# Redesigning a nanobody against glyoxalase

Target, glyoxalase: MTDVSLITYTVTDLAAAKRFFGELIGAEPYADMPGYVGYRSGEIEIGLVPNAAKSEPDALPYWTVRDIAASVHALVDAGGTIVQEIRDVGYGLLVASVQDPNGAIVGLRQPPG

Starting nanobody, numbered sequentially along the chain: QVQLQESGGGLVQTGGSLRLSCKASGRTSSINAMAWSRQAPGKQREFVASIIAINDYTYYSGSVKGRFTVSRDNAKETVYLQMNDLKPEDSAVYYCAASRLAGAGDKLEAYDYWGRGTQVTVSS

In silico complex, binder last:
Amino acid sequence: MTDVSLITYTVTDLAAAKRFFGELIGAEPYADMPGYVGYRSGEIEIGLVPNAAKSEPDALPYWTVRDIAASVHALVDAGGTIVQEIRDVGYGLLVASVQDPNGAIVGLRQPPG
Amino acid sequence: QVQLQESGGGLVQTGGSLRLSCKASGRTSSINAMAWSRQAPGKQREFVASIIAINDYTYYSGSVKGRFTVSRDNAKETVYLQMNDLKPEDSAVYYCAASRLAGAGDKLEAYDYWGRGTQVTVSS
């Protein structure tokens, strides 16, 4: 059971992004902090992440997987290149990212437990 | 079913330090963010500090920023609150909270699970 559950947007102007995505989504954020703004849009979470050094916008879809090590291995066998190694980002939540042969990047998340 | 257990509260002198712990147990696979809140007698529960997994972002209320530090131990499924330079106005019951939302932070309404609390009393 593998679904996109979160899309993060790296933004250089958080206030402008909040106005734009607030209008697009039509909802108040569930979190509104200087370092992260979060919205729910149906079954998906939309996260705005400030990064003043980034010169290009970056949208990263995260796919929830049951076994991240197996998923990374399968994607590499299918021609992928690891961009971010598996790491624990808190509470046993594991993340990684893999680039497809054409340059598209996907994120992977394995929930704790 | 998620259970949150706070510990580490107690009586401390003004200027002192305490370290609170919150251990999560049960079906912890549904937990993506954790936070601390507090409630003093006669006051509304207020946000204290949070840590989100997306970018290890920590966020603090203005009243505790610079004095309190939230951290985690992933191997033990535990979140800590280091409280330094404690003041009498920090006296409260401190509650641990957890959320299924990936970036839950400053808004207490975003938290799904709550602990029973641990009392912190700061004497003058």

All structures and outcomes here were computed rather than measured in a laboratory.

## 1. A33→V

A33→V in CDR1 gave a poorer predicted binder than the starting design. Alanine had made no steady target contact, and the candidate could not be placed reliably, so contacts did not explain the decline.

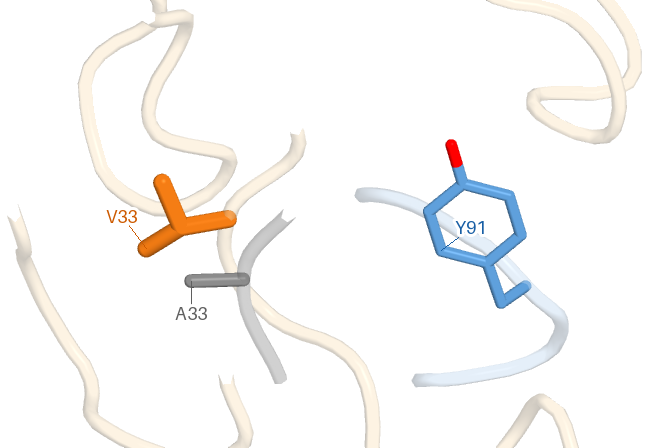
A33→V near target Y91, with the old side chain gray, the new one orange and the target's residues blue. In every panel, a dashed line is a polar contact in that particular model; the text follows the consensus of the predictions, so the two can differ.

## 2. A102→G

A102→G in CDR3 was predicted to destabilize the complex. Alanine's backbone had hydrogen-bonded to target E45, whereas the candidate had no dependable binding geometry. Glycine can make the same bond, but its flexibility may have loosened the loop.

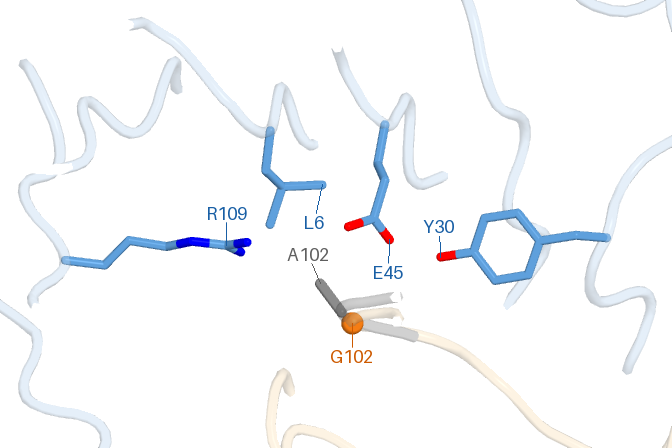
A102→G with target L6, Y30, E45 and R109.

## 3. L101→R/D106→T/K107→D

The CDR3 replacements L101→R/D106→T/K107→D made a far poorer predicted binder. L101 had rested against target Y30, R40 and E45, while D106 and K107 had hydrogen-bonded to the target backbone at D32 and P29, respectively. The new pose was uncertain. Arginine might have been repelled by target R40, but no single replacement could be blamed.

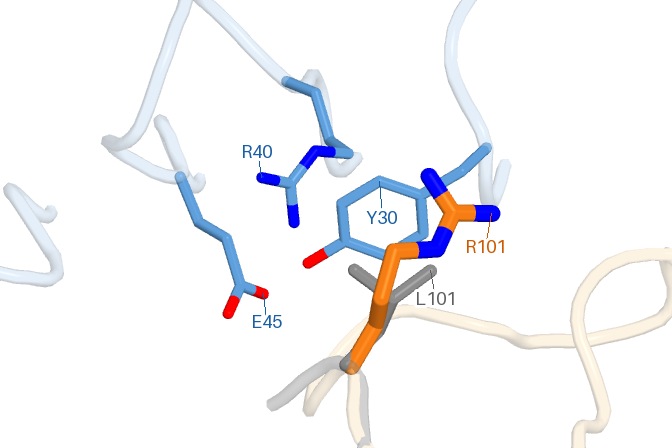
L101→R laid onto the earlier design's pose, with target Y30, R40 and E45.

## 4. T28→H

T28→H in CDR1 was predicted to stabilize the complex, and this candidate became the running best. Threonine had only grazed target P112, whereas histidine packed against it, plausibly because its ring offered proline a broader surface. Elsewhere, binder N55 gained a hydrogen bond to the backbone of target G35, while binder R72 lost packing against target G90 and Y91.

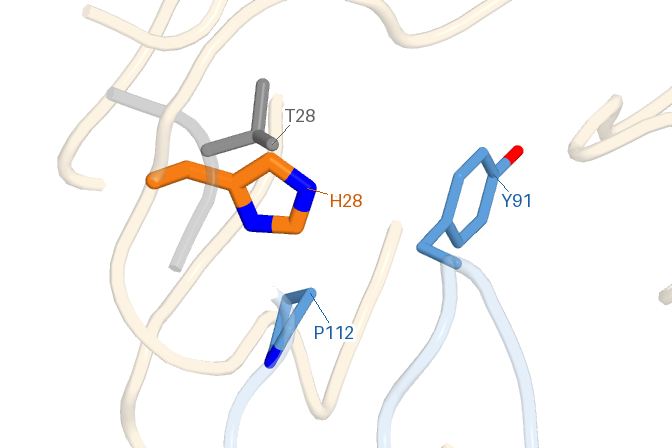
T28→H with target Y91 and P112.

## 5. S29→K/Y57→W/L101→R

S29→K/Y57→W/L101→R was predicted to destabilize the complex greatly. S29 had been marginal to the interface, but Y57 in CDR2 had lain across target M33, P34 and G35, hydrogen-bonding to the G35 backbone. No convincing pose emerged. Removing tyrosine's hydroxyl or disturbing L101's packing could each have contributed.

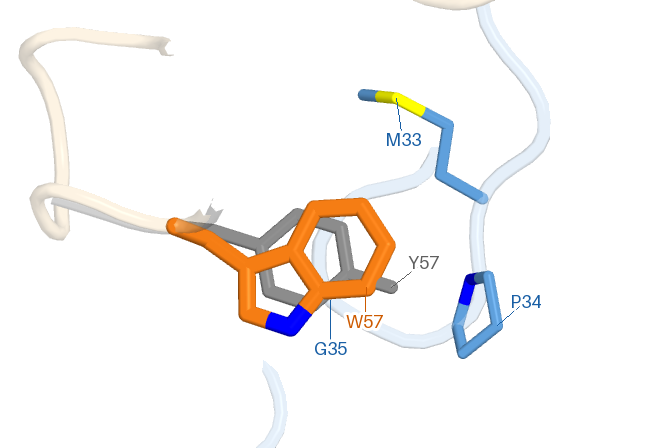
Y57→W with target M33, P34 and G35.

## 6. N32→D/G103→S/K107→R

The candidate carrying N32→D/G103→S/K107→R was a poorer predicted binder. N32 had hydrogen-bonded to target R109 and K107 to the backbone of target P29, while G103 had skimmed the surface around target Y30. Aspartate might have been expected to suit R109, but the candidate's placement was unresolved and the three effects were inseparable.

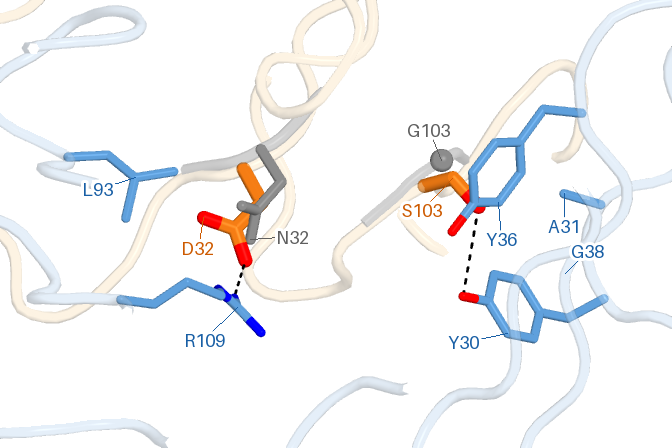
G103→S and N32→D with target Y30, A31, Y36 and R109.

## 7. K107→Y

K107→Y alone produced a much poorer predicted binder. Lysine had hydrogen-bonded to the backbone of target P29; with tyrosine, the complex could not be modelled with confidence. A rigid aromatic ring may have fitted badly in this part of CDR3.

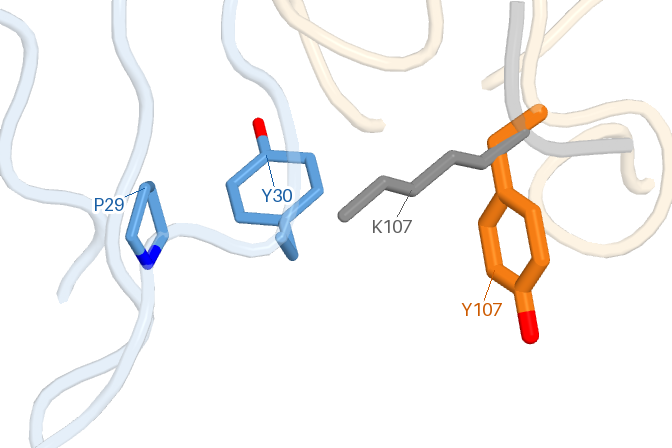
K107→Y with target P29 and Y30.

## 8. S30→E/I54→V/A110→V

S30→E/I54→V/A110→V yielded a better predicted binder, and all three joined H28 in the running best. E30 kept serine's packing against target P111 and added a salt bridge to the positively charged target R109. V54 still met target Y36 but no longer T8, and V110, like alanine, only brushed target Y30. Binder C22 also gained a backbone hydrogen bond to target Y91. The charge pair was a plausible contributor, though it was never tested alone.

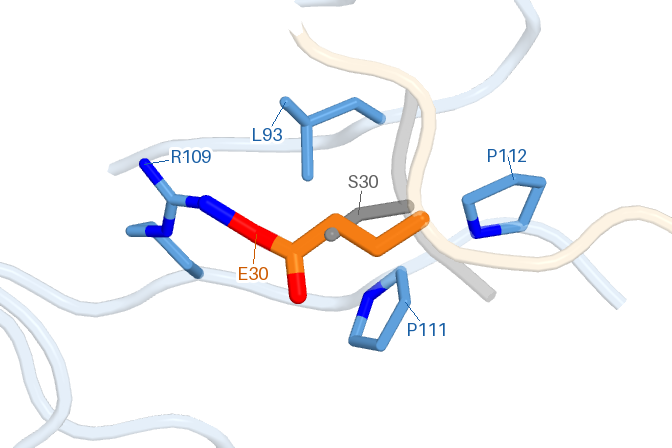
S30→E with target L93, R109, P111 and P112.

## 9. K107→D

K107→D left predicted binding essentially unchanged and was not kept. Lysine's hydrogen bond to target P29 disappeared, and aspartate scarcely reached target Y30. Neither that bond nor the positive charge seemed essential, suggesting that tyrosine's problem had been its bulk or shape.

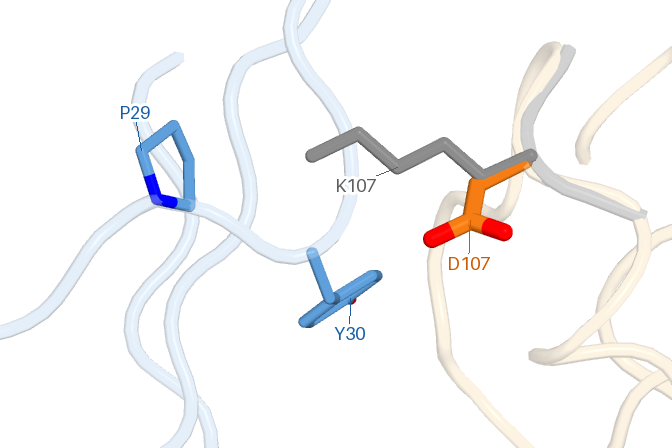
K107→D with target P29 and Y30.

## 10. G103→I

G103→I was predicted to destabilize the complex severely. Glycine's backbone had hydrogen-bonded to target Y30, and the isoleucine candidate found no reliable placement. Such a close backbone approach probably left no room for a branched side chain.

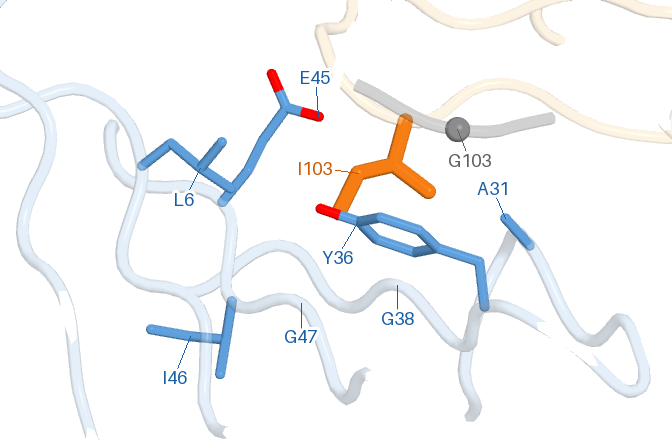
G103→I with target L6, A31, Y36, G38 and E45.

## 11. G105→H

With G105→H, the nanobody became a far poorer predicted binder. Glycine had only lightly touched target A31 and M33, and histidine's contacts could not be established. The loop may have needed glycine's small size or backbone freedom, which can matter even where contacts are sparse.

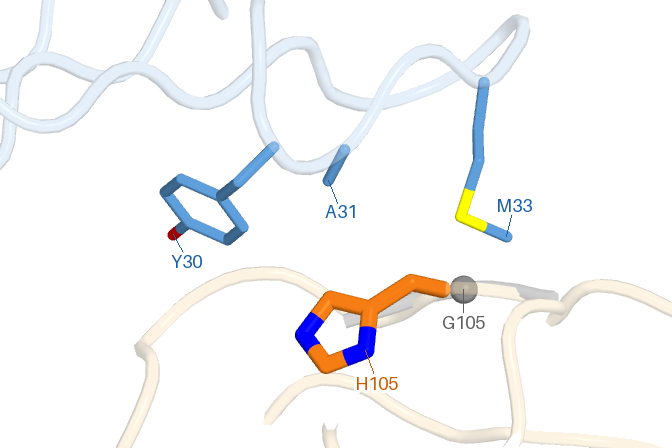
G105→H with target Y30, A31 and M33.

## 12. S29→T/A102→I/G105→S

S29→T/A102→I/G105→S resulted in a poorer predicted binder, although each new residue gained contacts. T29 met target G113, I102 added packing against target S5, E45 and R109, and S105 hydrogen-bonded to the backbone of target Y30. However, binder E30 lost its salt bridge, V54 left target Y36, and binder R72 approached the like-charged target R87. Those costs may have outweighed the local gains.

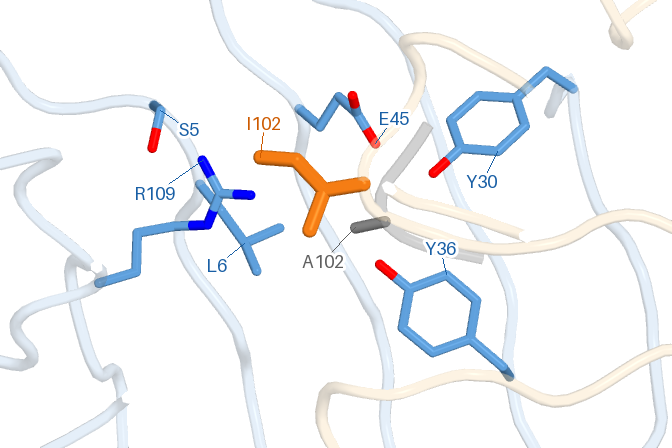
A102→I with target S5, L6, E45 and R109.

## 13. N32→M

N32→M was predicted to destabilize the complex. Asparagine had hydrogen-bonded to target R109, whereas nonpolar methionine held no lasting contact. Binder E30 also lost its hold on target R109 and P111, suggesting that N32 helped organize this polar patch.

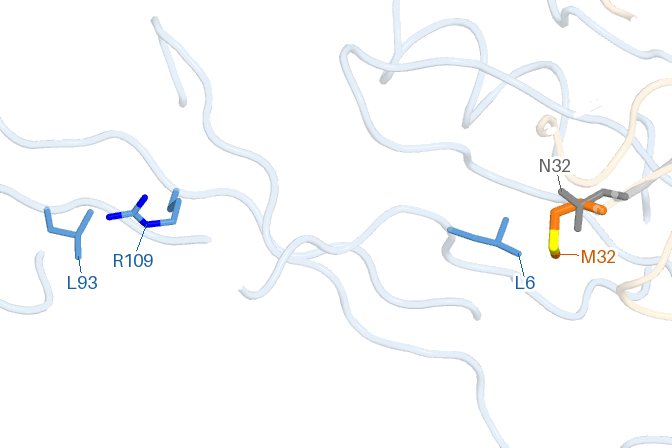
N32→M with target L6, L93 and R109.

## 14. S50→G

A much poorer predicted binder came from S50→G in CDR2. Serine had made only glancing contact with target M33, and glycine made no steady contact. Elsewhere, the E30 salt bridge vanished and binder Y59 left target P34, although other contacts formed. Serine may have supported the binding surface indirectly.

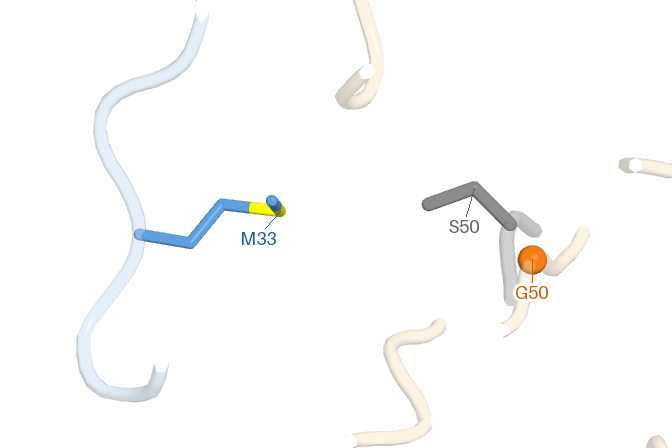
S50→G with target M33.

## 15. M34→V

M34→V in CDR1 was predicted to stabilize the complex and entered the running best. Both side chains packed against target Y91, and binder L101 regained contact with target R40. Compact, less flexible valine may have suited the aromatic ring better, though the contacts offered little explanation.

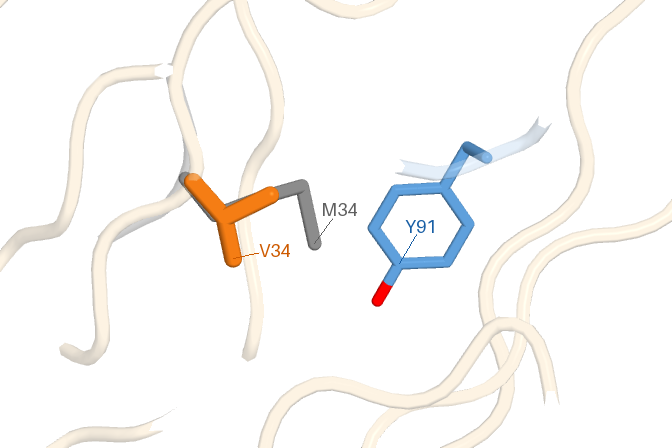
M34→V with target Y91.

## 16. A53→V/G103→S/G105→A

A53→V/G103→S/G105→A gave a far poorer predicted binder. A53 had sat against target V89, G103 had hydrogen-bonded to target Y30, and G105 had grazed target A31 and M33. The candidate had no trustworthy pose. Every replacement added bulk, so crowding was plausible, but its source was unclear.

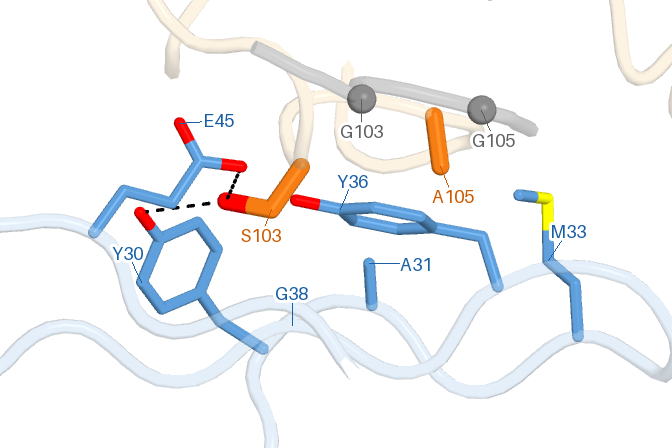
G103→S and G105→A with target Y30, A31, M33 and Y36.

## The resulting design

The overall best carried T28→H/S30→E/M34→V/I54→V/A110→V. It was a far better predicted binder than the start, with moderate confidence in its modelled interface.

Its sequence: QVQLQESGGGLVQTGGSLRLSCKASGRHSEINAVAWSRQAPGKQREFVASIIAVNDYTYYSGSVKGRFTVSRDNAKETVYLQMNDLKPEDSAVYYCAASRLAGAGDKLEVYDYWGRGTQVTVSS

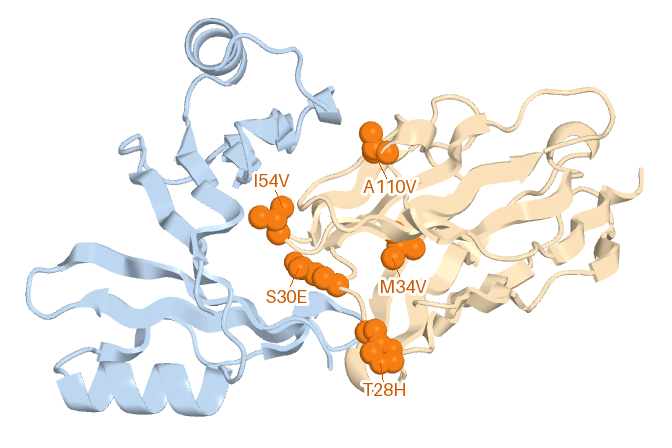
The whole final complex, with the target pale blue, the binder pale orange and side chains that differ from the start as orange spheres.

## What this target wants from a binder

In CDR1, the predictions favored polar partners for target R109: an acidic E30 and a hydrogen-bonding N32. They also favored histidine at 28, although its packing against target P112 did not persist, and compact, hydrophobic V34 against target Y91, alongside binder I31 and framework residues A24, E77 and V79. Binder R72 and N74 hydrogen-bonded to the neighboring target backbone.

In CDR2, the favored design laid aromatic Y57 and Y59 over target M33 and P34, with aliphatic I52 and V54 against target Y36 and A53 against target V89. In CDR3, it kept L101 for packing and small A102 and G103 for backbone hydrogen bonds to target E45 and Y30.

The predictions argued against bulky residues at binder positions 103 and 105, tyrosine at 107, valine at 33, methionine at 32, and glycine at 50 or 102. Candidates that gained contacts elsewhere while losing the salt bridge to target R109 were consistently poorer predicted binders.